# Design review: a minibinder for a DUF1360 domain-containing protein

The site on this DUF1360 domain-containing protein posed a problem of mixed chemistry. Its helices and loops placed aspartates, lysines and an arginine alongside a phenylalanine ring, cysteines and exposed backbone. A binder had to cover the nonpolar surface while offering partners to the polar groups that it shielded from water.

Target sequence: MDWLLFFVCILATWRITHLVQAEDGPFDMIFKLRKMMGNSQVGKMMDCFYCLSIWTAIPSALLLGDTWPVRIVYWLALSGAAIIIEQLVSGHKNQ

Starting binder, a helical protein of 74 residues: SPEFVKEEVRKALAKRGQPSKEDVIAIVRHILRRARHAGELSPEEFVEVREDVAKDHPDAAEELAEVVMEIINQ

Predicted complex (target, then binder):
Amino acid sequence: MDWLLFFVCILATWRITHLVQAEDGPFDMIFKLRKMMGNSQVGKMMDCFYCLSIWTAIPSALLLGDTWPVRIVYWLALSGAAIIIEQLVSGHKNQ
Amino acid sequence: SPEFVKEEVRKALAKRGQPSKEDVIAIVRHILRRARHAGELSPEEFVEVREDVAKDHPDAAEELAEVVMEIINQ
Repeated sequence: MDWLLFFVCILATWRITHLVQAEDGPFDMIFKLRKMMGNSQVGKMMDCFYCLSIWTAIPSALLLGDTWPVRIVYWLALSGAAIIIEQLVSGHKNQ
Repeated sequence: SPEFVKEEVRKALAKRGQPSKEDVIAIVRHILRRARHAGELSPEEFVEVREDVAKDHPDAAEELAEVVMEIINQ
């Protein structure tokens, strides 16, 4: 197991999830997309960190896993780790 | 805390300078949905935030009421 790659994938999952959920993005791209989605299911999902982390963890899980059971385990671990990081960062700021 | 959420809305709107009605609605929807998922506000506090924003943006007041009702009912 490549522990460095796993750690990088956790940070990447958190980073893209945070970009989509909380940031305006370069050239206000994410803001514009979020505005366009409005009240749709995609718009609701963009504002939900937990929901988004499930989706953003997929590419890293495919990269890390060799078989489908292992990919599923990585997928859940990456999503869970990203959520923990967000709770630590957000909980500190919102106190 | 409704005060923290109100400040977040004010900062986001100030960043835009003169935001359109559609921009105000999108910004408020985004911030209130995030607050809803984080469990930061009660239904009454969502209404309080909406009323605060509507003071400065009366043209968006009806749409903001719709946004708040949808968020509360989720």

All structures and binding effects described here were predicted by computation, and none was measured in an experiment. Each design was made by one or more swaps in the parent sequence, meaning the best design up to that point.

## Helix 2 and the binder's periphery

Relative to the starting sequence, A26E/E51L made the predicted interaction with the target much weaker. Binder A26, in helix 2, had rested against target K35, while binder E51, in helix 3, had no lasting contact with the target. The variant could not be placed reliably. Although glutamate can pair with lysine, it may have been too large for the space that alanine occupied, but an effect of E51L could not be excluded.

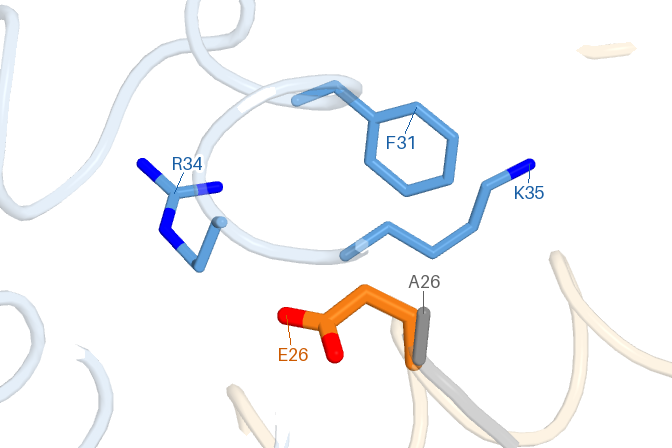
A26E is shown with target F31, R34 and K35, with the old side chain in gray, the new one in orange and target residues in blue. In every panel, a dashed line is a polar contact in that particular model; the text goes by what most predictions agree on, which may be fewer bonds.

For E3N, the call was that predicted binding stayed about flat. Neither glutamate nor asparagine at this helix 1 position engaged the target steadily. The neighboring binder F4 lost its contact with target N94, which suggested that this contact mattered little. The swap was not kept.

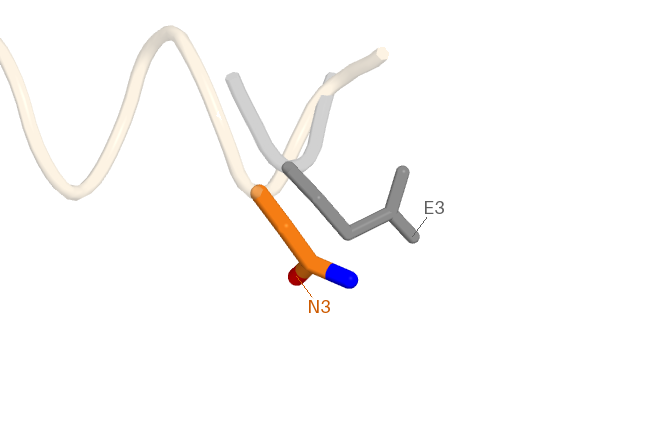
E3N is shown, with no target residue near enough to be drawn.

## The acidic loop and the edge near target K35

Modelled binding after R16A/R34K was greatly reduced. Binder R16, in helix 1, had formed salt bridges with target loop residues D24 and D28 and lain against target F31. Binder R34, in helix 2, had touched target Q21 and A22. No dependable complex emerged. Alanine offered neither the charge nor the reach of arginine, a plausible cause of the loss, though this design did not separate the swaps.

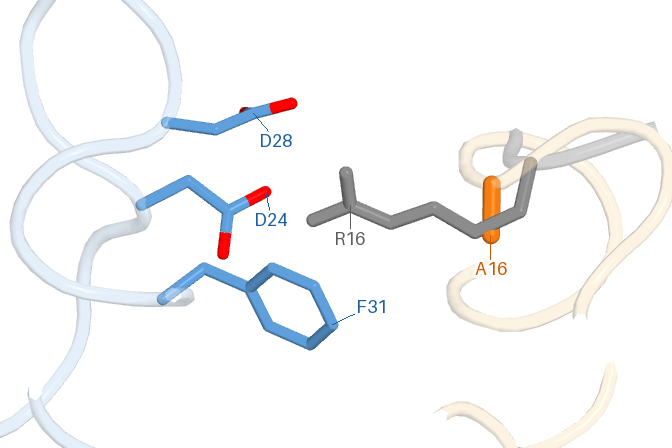
R16A is shown with target D24, D28 and F31, with the variant overlaid on the earlier design's pose.

The E22R swap compromised predicted affinity. Binder position 22, in helix 2, only grazed target K35 as either glutamate or arginine, so direct contacts did not explain the decline. One possibility was that an acid suited the positive charge of the nearby lysine even without a salt bridge, whereas arginine was repelled.

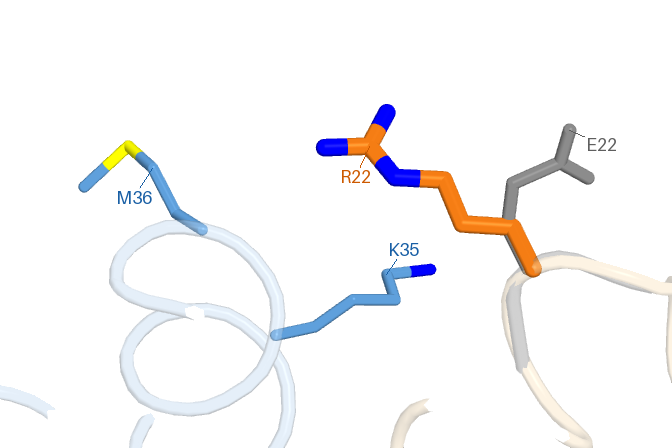
E22R is shown with target K35 and M36.

## The middle of helix 2, facing target D47

Compared with the parent sequence, still the starting binder, R33Y made the computed interaction far weaker. Binder R33 had hydrogen-bonded to target N39 and the backbone of G38, lain along K44 and D47, and formed a salt bridge with D47. With tyrosine, the binder's placement became uncertain. A rigid, bulky ring may have fitted poorly where a flexible side chain had followed the target surface.

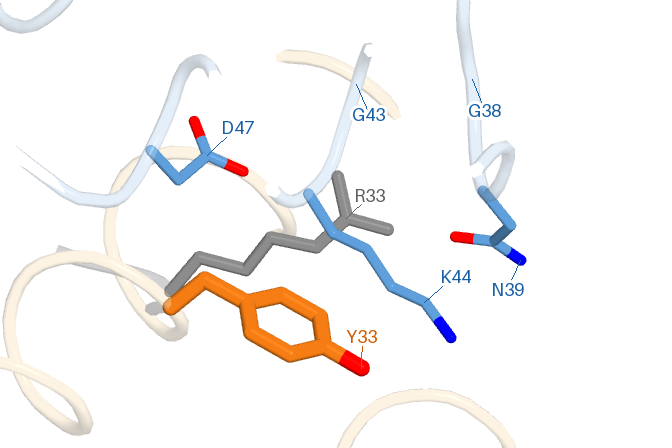
R33Y is shown with target G38, N39, G43, K44 and D47.

The prediction for H30Y was that binding went sharply down. Binder H30 had sat against target R34 and hydrogen-bonded to both that residue and target D47. The tyrosine design gave no trustworthy bound structure. Its longer ring probably could not match the fit of histidine or put a polar group in the same place.

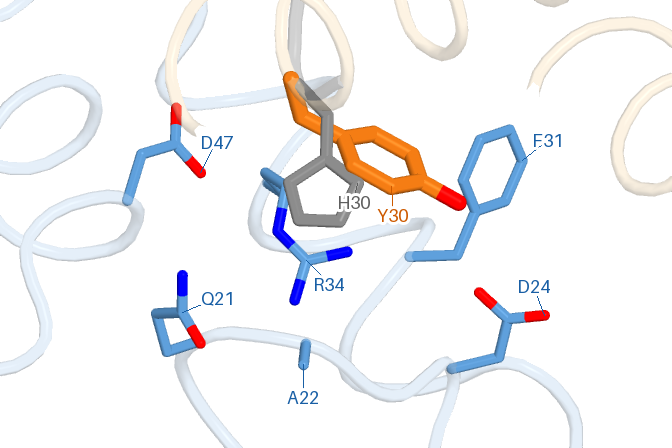
H30Y is shown with target Q21, A22, D24, F31, R34 and D47.

After R33G/E70A, predicted binding to the target was improved. Binder G33 gave up the arginine's polar network and merely brushed target D47. In helix 4, binder A70 kept only a faint contact with target N39, to which glutamate had hydrogen-bonded. Elsewhere, binder H30 exchanged its hydrogen bond to target D47 for one to the backbone of target Q21 and settled against target A22, while binder R34 came to rest on target D47.

Smaller side chains may have let helix 2 seat itself more favorably, which would also fit the poor result with tyrosine at position 33. Neither swap was tested alone, so the credit belonged to the pair. This design became the parent sequence.

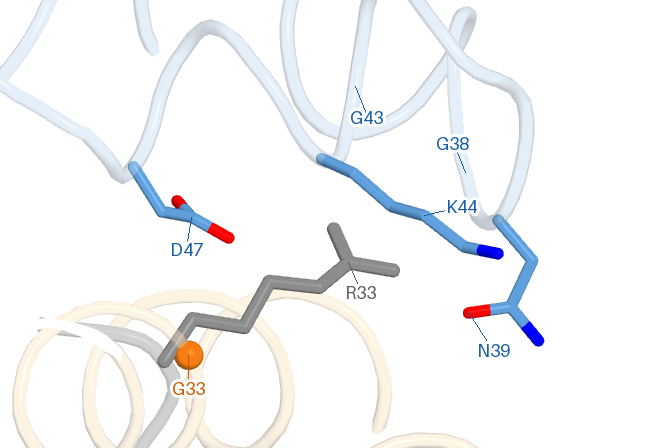
R33G is shown with target G38, N39, G43, K44 and D47.

## Around target F31

The D23Y/H30Q swaps severely compromised modelled affinity. Binder D23 had contacted target F31 and formed a salt bridge with target K35, while binder H30 had bonded to the target's Q21 backbone and leaned on its A22 and R34. The new design had no well-defined binding position. Tyrosine may have crowded the phenylalanine, or glutamine may have been a poor substitute for the compact histidine ring.

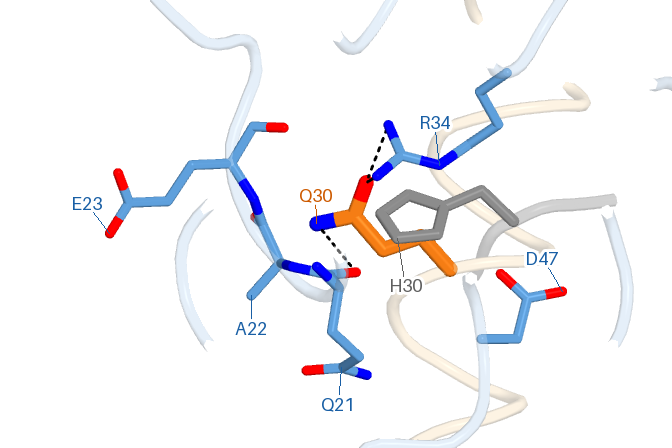
H30Q is shown with target Q21, A22, E23, R34 and D47.

Relative to the parent sequence, R16W made the predicted interaction much weaker. Binder R16 had combined salt bridges to target D24 and D28 with packing against target F31, and no reliable complex was found with tryptophan. An indole can pack well against phenylalanine, but it brings no positive charge for the aspartates, which was the likely shortcoming.

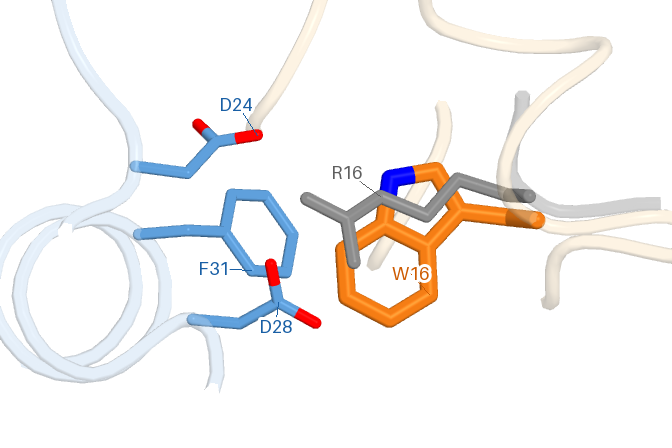
R16W is shown with target D24, D28 and F31.

For R16Q, the computed call was that binding fell steeply. Glutamine still lay against target F31, but the salt bridges to target D24 and D28 were gone. Binder H30 also regained its hydrogen bond to target D47 and lost touch with target A22. Because the F31 contact survived, this design pointed most directly to charge as the requirement at position 16, in keeping with the alanine and tryptophan designs.

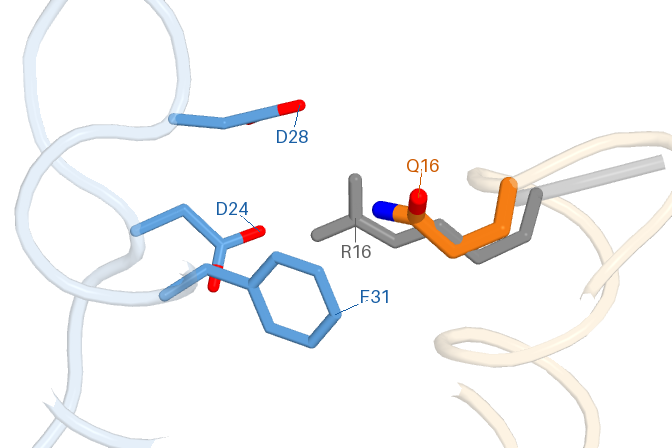
R16Q is shown with target D24, D28 and F31.

Binding after D23N was improved, according to the prediction. Binder N23 kept the contact with target F31 and replaced the salt bridge to target K35 with a hydrogen bond. Asparagine is nearly the same shape as aspartate, and a neutral amide generally costs less to withdraw from water. That may have suited a position beside an aromatic ring while still giving the lysine a partner. D23N joined R33G/E70A in the parent sequence.

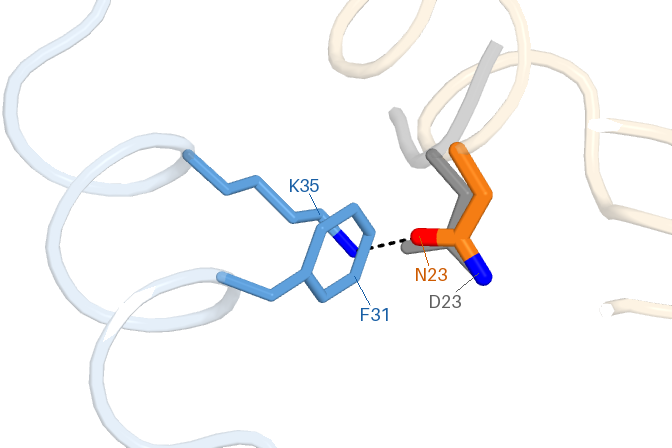
D23N is shown with target F31 and K35.

## The charges at target D24 and K35

The K15N swap badly compromised expected affinity. Binder K15, in helix 1, had formed a salt bridge with target D24, and the asparagine design could not be positioned with confidence. The shorter, neutral side chain presumably could not replace lysine as a partner for the aspartate.

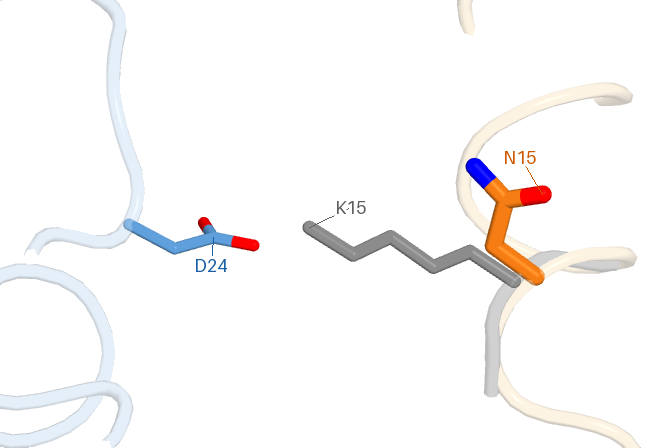
K15N is shown with target D24, with the variant superimposed on the earlier design's pose.

Against the parent sequence, E22K made the modelled interaction far weaker. Binder E22 had made only a glancing contact with target K35, yet the lysine design had no dependable placement. So light a contact did not account for so large a loss, although repulsion between like charges would agree with the earlier arginine result.

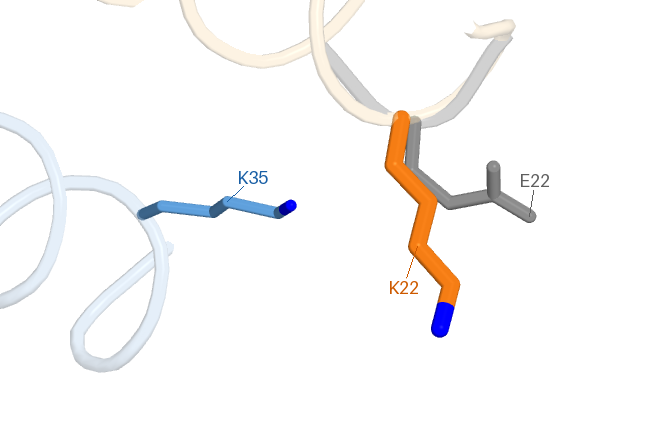
E22K is shown with target K35, with the variant laid over the earlier design's pose.

E22R was then tried in the updated parent sequence, and predicted binding went far down. In the starting binder, this swap had cost less and had preserved the faint contact with target K35. Here it left the bound arrangement uncertain. The direction was the same in both backgrounds, but the size of the penalty appeared to depend on the rest of the binder.

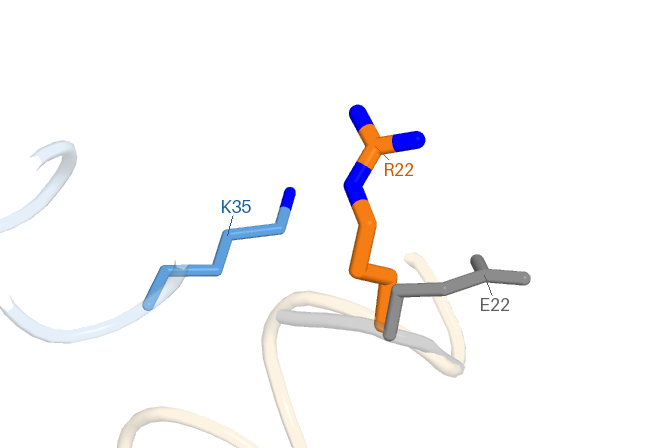
E22R is shown with target K35, with the variant placed on the earlier design's pose.

Computed binding after K15D was greatly reduced. The swap put an acid where binder K15 had paired with target D24, and no convincing complex resulted. Repulsion may have contributed, but neutral asparagine had also fared very poorly, so the simplest shared explanation was the loss of a long, positive side chain.

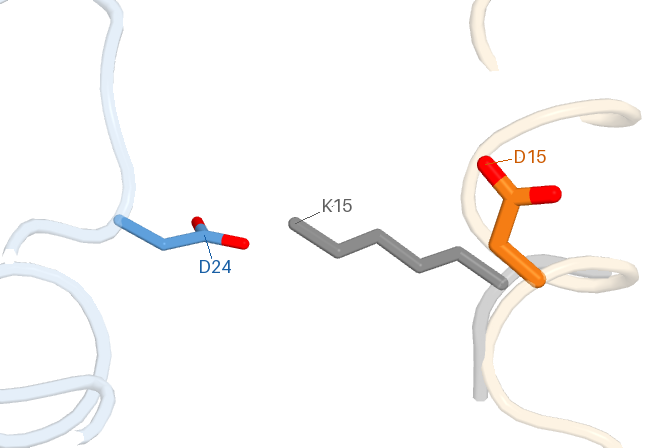
K15D is shown with target D24, with the variant overlaid on the earlier design's pose.

## Helix 2 and the target surface from F31 to C51

The H37W swap boosted predicted affinity. In the parent sequence, binder H37 had hydrogen-bonded to the backbone of target K44 and rested on target D47 and C48. Tryptophan preserved these contacts and also reached target C51. The larger indole probably helped by covering more nonpolar surface while retaining a ring NH for the backbone. The swap was carried forward.

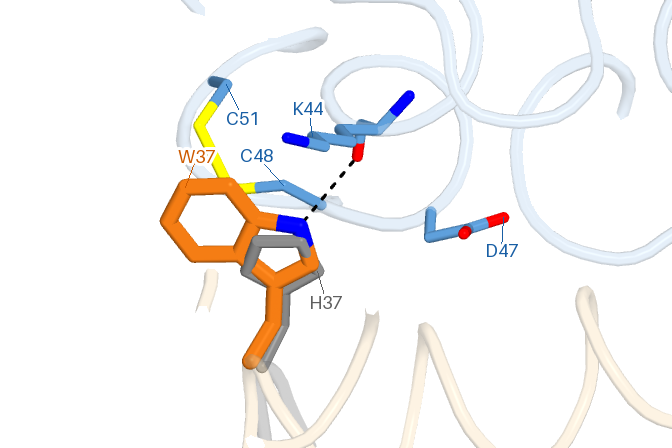
H37W is shown with target K44, D47, C48 and C51.

Relative to this new parent sequence, Q18E/W37H made the predicted interaction weaker. Binder position 18, in a loop, had no persistent target contact before or after. Histidine at binder position 37 kept the contacts with target K44, D47 and C48 but no longer reached C51, and binder H30 gained a hydrogen bond to target R34. The decline mirrored the gain from H37W alone, making the reversal the likely cause, although Q18E could have contributed.

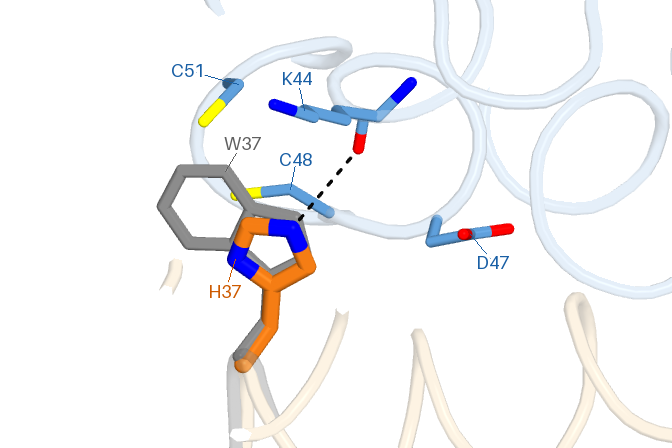
W37H is shown with target K44, D47, C48 and C51.

The call for E22Y/W37Y was a large drop in modelled binding. Binder E22 had only skimmed target K35, whereas binder W37 had bonded to the target's K44 backbone and covered its D47, C48 and C51. The variant's position on the target was unresolved. Tyrosine carries its hydrogen-bond donor in a different place from tryptophan and may have fitted poorly, but every other replacement of E22 had also hurt, so either swap could have been responsible.

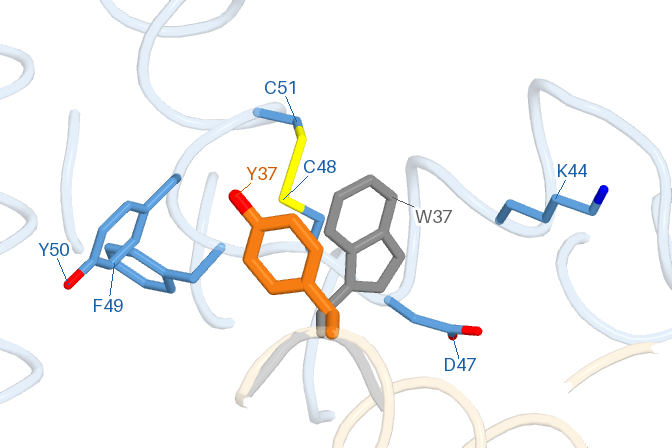
W37Y is shown with target K44, D47, C48, F49, Y50 and C51, with the variant superimposed on the earlier design's pose.

Predicted binding after I27W/R29K was sharply reduced. Binder I27 had lain against target F31. Binder R29 had contacted target G38, hydrogen-bonded to its backbone and formed a salt bridge with target D47. No reliable bound structure was obtained. Tryptophan may have been too bulky beside the phenylalanine, and lysine, though still positive, may have been unable to span the partners of arginine's broad guanidinium group. These explanations could not be told apart.

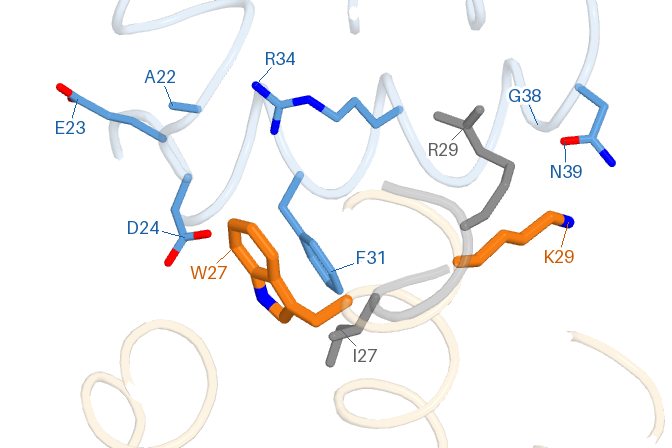
I27W/R29K is shown with target A22, E23, D24, F31, R34, G38 and N39.

## The interface as a whole

The best design carried D23N/R33G/H37W/E70A, and its predicted binding was far better than that of the starting binder.

Final sequence: SPEFVKEEVRKALAKRGQPSKENVIAIVRHILGRARWAGELSPEEFVEVREDVAKDHPDAAEELAEVVMAIINQ

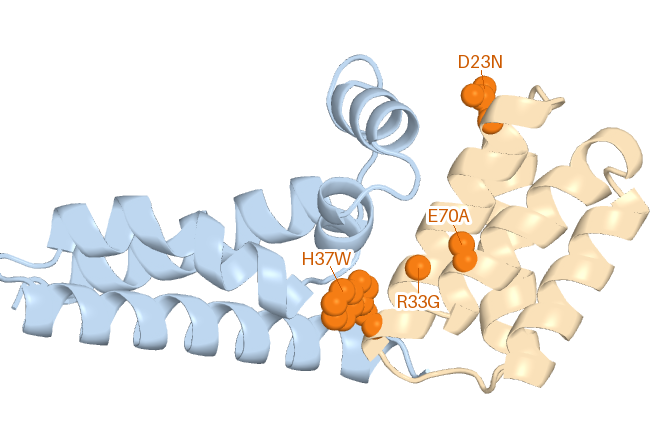
The whole final complex is shown with the target in pale blue, the binder in pale orange and the side chains that differ from the start as orange spheres.

The predictions favored long, positive side chains on helix 1, facing the target's acidic loop: binder K15 for target D24, and binder R16 for target D24, D28 and F31. Around target F31 and K35, they favored modest, uncharged side chains, with an amide at binder position 23 and with A26 and I27 retained. Farther along helix 2, binder R29, H30 and W37 bonded to the target backbone at G38, Q21 and K44 respectively, with tryptophan also covering the cysteines, while binder R34 lay against target Q21 and D47. The case for keeping binder A26, I27, R29 and R34 was less direct, because each was changed only alongside another residue. Small residues at binder positions 33 and 70 were favored as a pair.

The predictions argued against removing the positive charge at binder position 15 or 16, placing tyrosine at 30 or 33, or replacing E22 with a basic residue, despite its slight contact. Salt bridges had to be judged individually: those to the target's acidic loop appeared essential to modelled binding, while those made by binder D23 and R33 were given up in designs predicted to bind better.